A binder for this site has to hold on to a surface of β-strands and adjoining loops with very mixed chemistry. Charged side chains of both signs lie among small residues and a few hydrophobic ones, and any polar group the binder covers needs a partner to replace the water it loses. The target is a MaoC family dehydratase from a Vulcanimicrobiota bacterium, and the binder is a helical miniprotein of 71 residues. Nothing here has been assayed: all structures and all effects on binding are a model's predictions.

Target sequence: MKAPPIGASARISRTVDRAMIKEFAEFSGDDNPMHLSPEFAKRTRFGRPVAHGMLTASLISAVIGTKLPGPGCIYVSQTLNFRKPVFEGDTITTTATVLAVNAHKPLVTLRTECANQRGERVLDGEALVLLDDLADPH

Starting binder: QKLSPENIKNLEEFMESNINAVIQMAKDKGYSEEEIKEDIKELEELEEQFKKDGDFESFYKKLREVEKKLQ

The binder meets the target mainly through its first and third helices. Each step makes one substitution in the best design so far and is compared with that design.

## Step 1: N10L

Given N10L, the model expects much weaker binding. In the starting design, Asn10 on the binder's first helix hydrogen-bonds to the backbone of target Gly7 and rests against target Ser9. Leucine is similar in size but has no polar group to offer that backbone. The variant cannot be placed on the target with confidence, so its contacts are unknown, but the missing hydrogen bond is a likely cause. Asn10 stays.

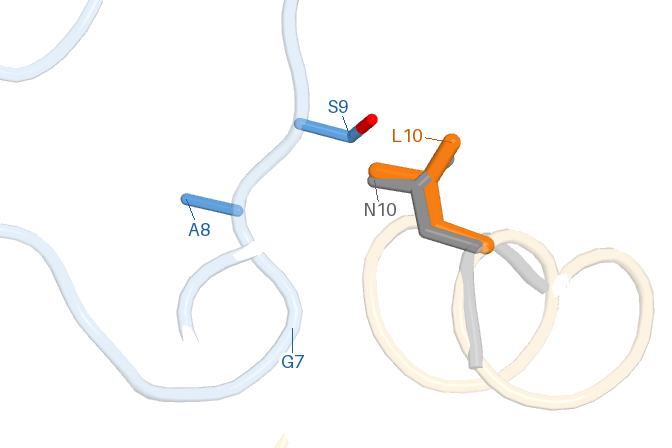
N10L laid onto the earlier design's pose near target Gly7, Ala8 and Ser9, with the old side chain in gray, the new one in orange and target residues in blue. Here and below, any dashes link polar atoms that lie close in one sampled model; a bond that most other predictions lack is treated as absent in the text.

## Step 2: E67I

When E67I is introduced, predicted binding declines sharply. Glu67, on the binder's third helix, forms a salt bridge with target Arg111 while lying close to the like charge of target Asp124. Isoleucine removes both the attraction and the repulsion, and no reliable pose emerges. The salt bridge appears to be worth more than the repulsion costs, and the glutamate is retained.

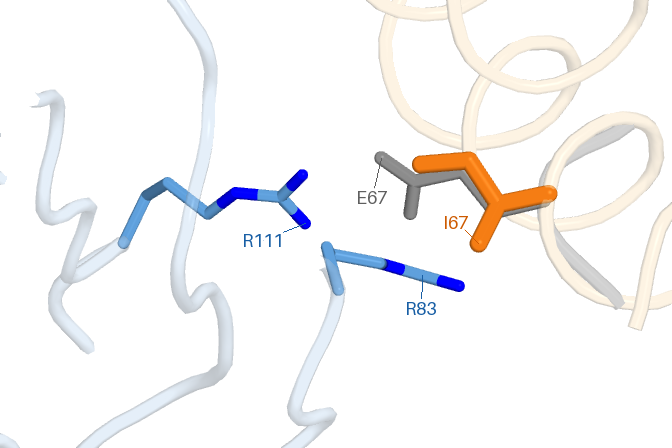
E67I superimposed on the earlier design's pose, with target Arg83 and Arg111.

## Step 3: S17T

S17T probably leaves the binder holding the target more tightly. Ser17, on the first helix, only grazes target Arg121. Threonine keeps the hydroxyl and adds a methyl group, and it lightly touches target Glu113 as well as Arg121. It may fill the space a little better while staying polar enough for these charged neighbors, though such faint contacts do not fully explain the gain. S17T is carried forward.

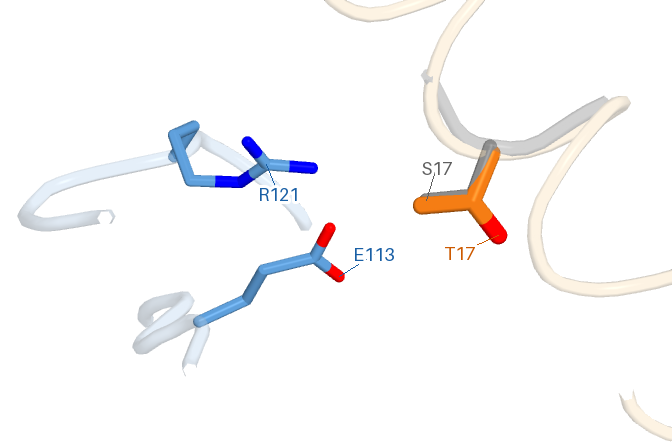
S17T beside target Glu113 and Arg121.

## Step 4: N7D

Against the target, the N7D variant is predicted to perform far worse than the best design so far. Binder Asn7, early in the first helix, hydrogen-bonds to the backbone of target Ile6 and sits against target Gly7. Aspartate lies against target Pro5 and Gly7 but loses that bond. Despite its similar shape, it cannot donate a hydrogen bond, and holding an unpaired charge against this stretch of the target is probably costly. The substitution is dropped.

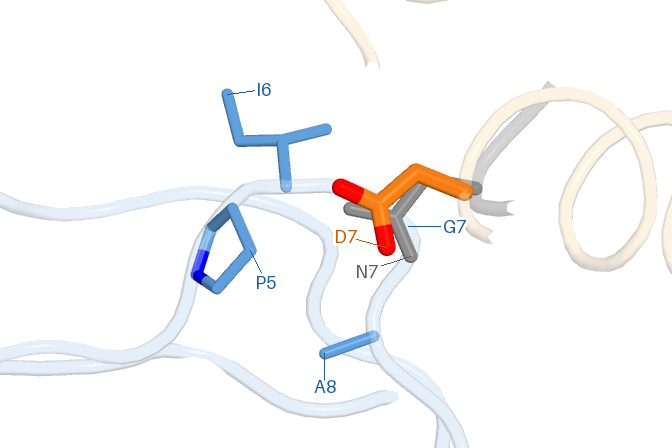
N7D next to target Pro5, Ile6, Gly7 and Ala8.

## Step 5: N7F

With N7F, the model expects greatly diminished binding. The phenylalanine ring spreads across target Pro5, Gly7 and Ala8, and the hydrogen bond from binder Asn7 to the Ile6 backbone is again absent. Touching more of the target does not guarantee a better fit: a bulky ring here may keep the helix from settling against the strand. This variant is also set aside.

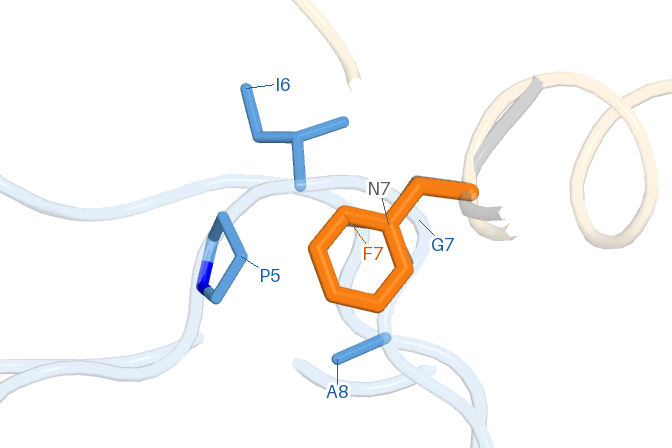
N7F alongside the target segment from Pro5 to Ala8.

## Step 6: N7G

When N7G enters the best design so far, predicted binding improves. Glycine also gives up the hydrogen bond, and it makes only glancing contact with target Ile6 and Gly7. Farther along the helix, binder Ala21 now packs against target Arg121.

The lost bond alone therefore cannot explain the results for aspartate and phenylalanine. A reading that fits all three is that this spot tolerates charge and bulk poorly, while removing the side chain lets the helix seat more comfortably. That benefit seems to outweigh glycine's usual cost to helix stability. N7G joins S17T in the design.

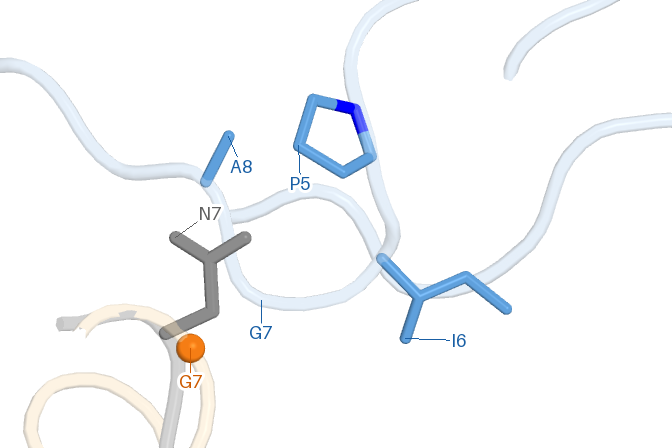
N7G facing target Pro5, Ile6, Gly7 and Ala8.

## Step 7: Y60F

Y60F is likely to leave the binder attached far less tightly. Tyr60, on the third helix, lies against target Leu99, Arg111 and Glu126 and hydrogen-bonds to the latter two. Phenylalanine preserves the ring and removes only the hydroxyl, yet the model no longer settles on a trustworthy complex. This suggests that the hydroxyl is central, giving two charged groups a partner where the ring shields them from water. Tyr60 is kept.

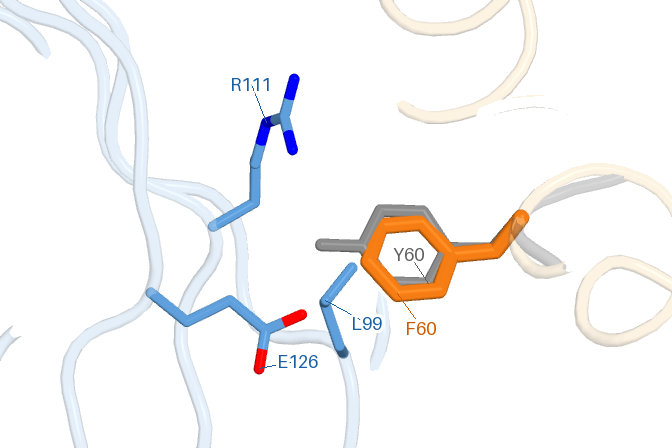
Y60F overlaid on the earlier design's pose, with target Leu99, Arg111 and Glu126.

## Step 8: E67G

In the model, the E67G variant performs much worse than the best design so far. Glycine removes the side chain that pairs with target Arg111, and the binder's placement becomes uncertain. It may also loosen the helix, but the simplest explanation covering both glycine and isoleucine is the loss of the carboxylate. Glu67 remains.

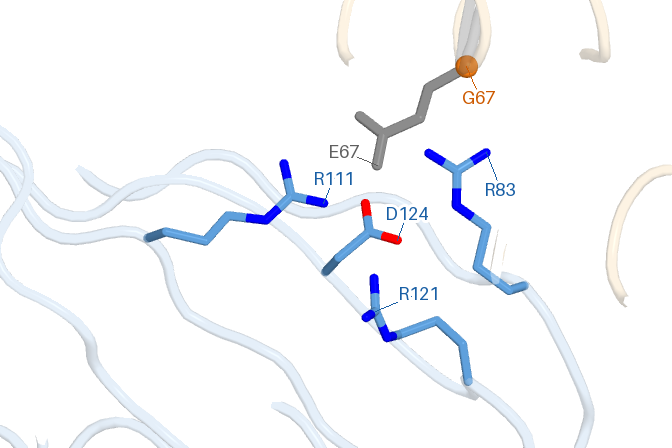
E67G laid onto the earlier design's pose among target Arg83, Arg111, Arg121 and Asp124.

## Step 9: F56K

Given F56K, expected binding is far weaker. Phe56, on the third helix, makes a hydrophobic contact with target Leu99. Lysine replaces its broad, flat ring with a flexible chain ending in a positive charge, and the variant has no dependable pose. Leucine offers nothing to compensate that charge, which plausibly accounts for the loss. The design keeps Phe56.

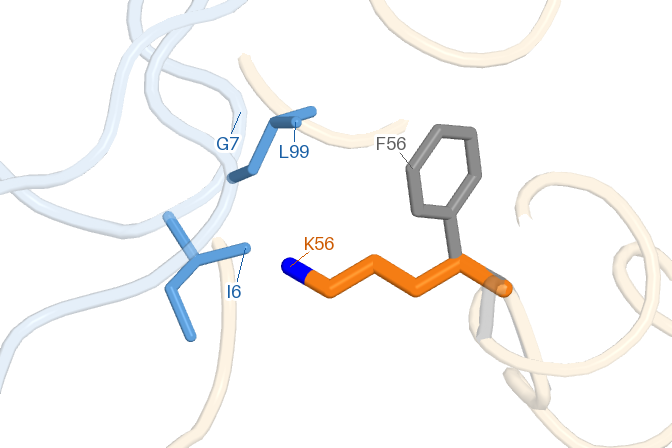
F56K superimposed on the earlier design's pose near target Ile6, Gly7 and Leu99.

## Step 10: F14H

Once F14H is introduced, computed binding falls steeply. Phe14, on the first helix, rests against target Arg111. Histidine is also aromatic, but it is smaller and more polar, and the model is unsure how this variant would dock. The position may need a nonpolar surface, or the imidazole may sit poorly beside a positive charge. The substitution is not adopted.

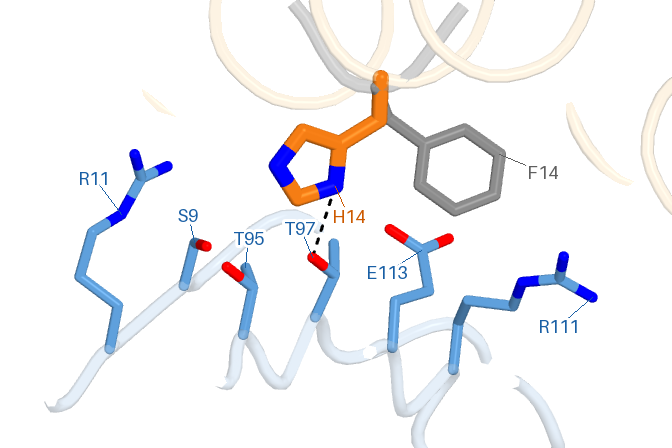
F14H with target Ser9, Arg11, Thr95, Thr97, Arg111 and Glu113.

## Step 11: F56Y

F56Y probably loosens the binder's grip a great deal. Tyrosine retains the ring that meets target Leu99 and adds only a hydroxyl, but no convincing pose is found. Together with the lysine result, this suggests that binder position 56 has little tolerance for a polar group or extra length. A hydroxyl seems valuable at binder position 60, where it has partners, and harmful one helical turn away. Phe56 stays.

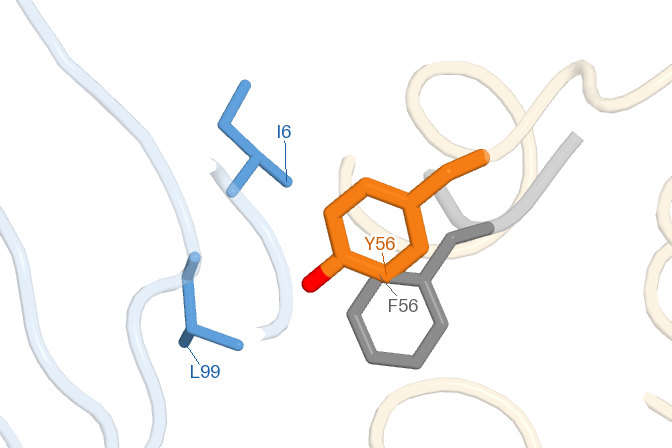
F56Y near target Ile6 and Leu99.

## Step 12: L11V

The L11V variant is predicted to fare far worse against the target than the best design so far. Leu11, on the first helix, lies over target Gly7, which has no side chain and leaves the binder to supply the bulk. Valine is shorter, and its branching near the backbone suits helices less well. Either a gap or a disturbed helix could be responsible, and without a credible pose the two cannot be told apart. Leu11 is retained.

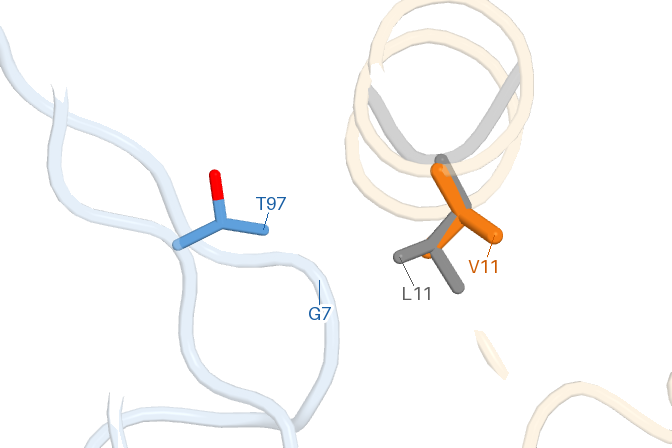
L11V near target Gly7 and Thr97.

## Step 13: M25N

For M25N, the model expects diminished binding. Met25, late in the first helix, packs against target Arg83, whereas the shorter asparagine hardly reaches it. Neighboring binder Gln24 gains a contact with target Lys84 and a hydrogen bond to the backbone of target Arg121, but these evidently do not make up the difference. Methionine's long, nonpolar chain probably suits the hydrocarbon part of the arginine better, and it stays in the design.

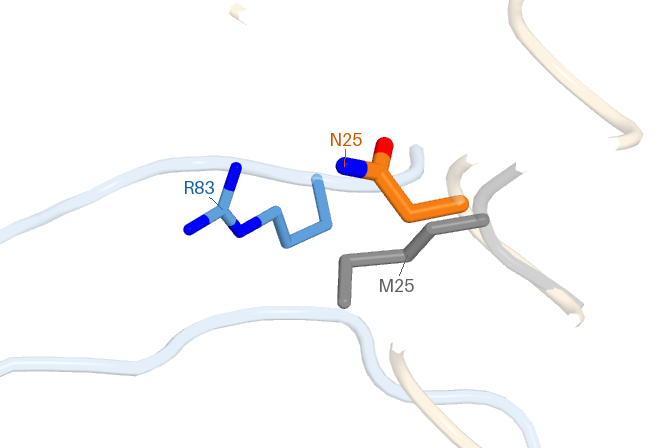
M25N beside target Arg83.

## Step 14: R64N

When R64N is introduced, predicted binding drops markedly. Arg64, on the third helix, forms a salt bridge with target Glu126 in the starting design, although it only brushes that residue in the best design so far. Asparagine brushes target Arg111 and Glu126. These contacts do not explain so large a loss; removing a positive charge near the glutamate may matter even without a close pairing. Arg64 is kept.

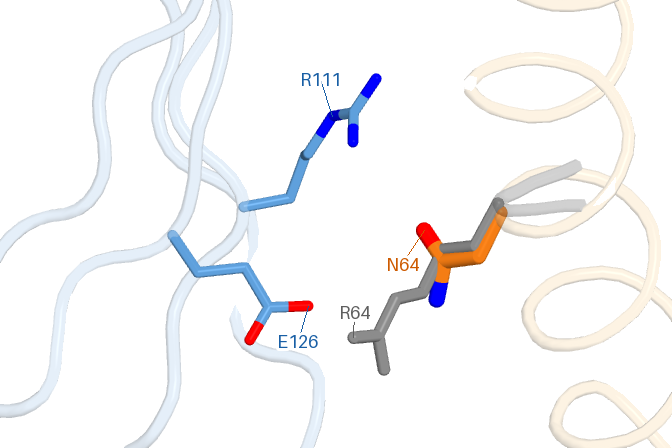
R64N with target Arg111 and Glu126.

## Step 15: F14L

F14L probably gives the binder a firmer hold on the target. Leucine preserves the contact that binder Phe14 makes with target Arg111 and also packs against target Thr97. Seen alongside histidine, this suggests that the position needs a well-shaped nonpolar side chain and can do without an aromatic ring. F14L is carried forward with S17T and N7G.

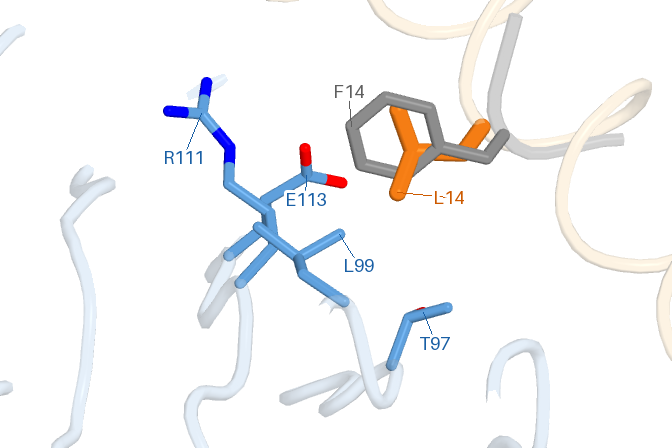
F14L among target Thr97, Leu99, Arg111 and Glu113.

## Step 16: Q71N

The Q71N variant performs about on par with the best design so far in the model. Gln71, at the binder's C-terminus, scarcely touches target Asn81, while asparagine instead hydrogen-bonds to target Arg83. A bond at a chain end may add little, because the residue is probably mobile and water can satisfy both partners. Gln71 remains.

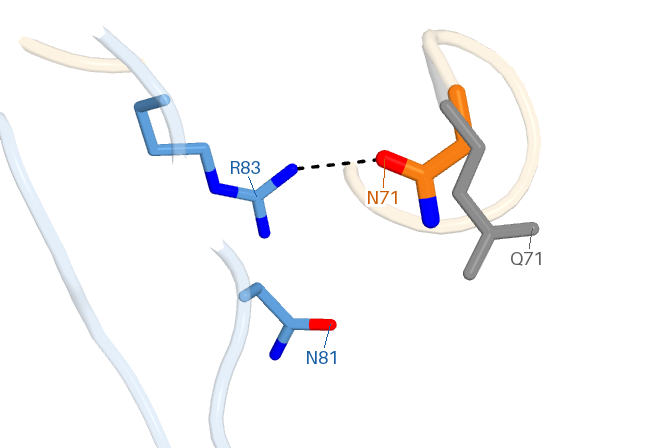
Q71N near target Asn81 and Arg83.

## What the target asks of a binder

The best design overall carries N7G, S17T and F14L. It has a confidently modelled interface and is predicted to bind far better than the starting design.

Final binder: QKLSPEGIKNLEELMETNINAVIQMAKDKGYSEEEIKEDIKELEELEEQFKKDGDFESFYKKLREVEKKLQ

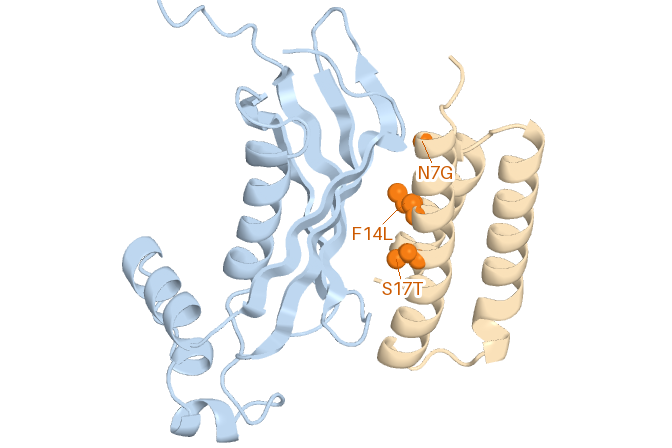
The whole final complex, with the target in pale blue, the binder in pale orange and the side chains that differ from the start as orange spheres.

The predictions favor a polar network around target Arg111 and Glu126. It calls for a hydroxyl-bearing ring at binder position 60, a carboxylate at 67 and a long, positive side chain at 64, which forms a salt bridge with Glu126 in the final model. Binder Asn18 adds hydrogen bonds to target Arg111, Glu113 and Arg121, while binder Glu13 and Asp28 pair with target Arg11 and Lys84. Those three binder positions were not varied, so their importance is untested.

Along the target's Ile6 to Ser9 stretch, the model prefers glycine at binder position 7, a hydrogen-bonding amide at 10 and the reach of leucine at 11. Elsewhere it favors well-fitted nonpolar side chains from the binder: Leu14 against target Thr97 and Arg111, Phe56 against target Leu99, and Met25 against target Arg83. At binder position 17, threonine is preferred to serine.

The predictions argue against negative charge or bulk at binder position 7, polar groups at 14 and 56, shorter side chains at 11, 25 and 64, and removal of the polar groups at 10, 60 and 67. All three favored substitutions adjust the fit of the first helix while leaving those polar anchors in place.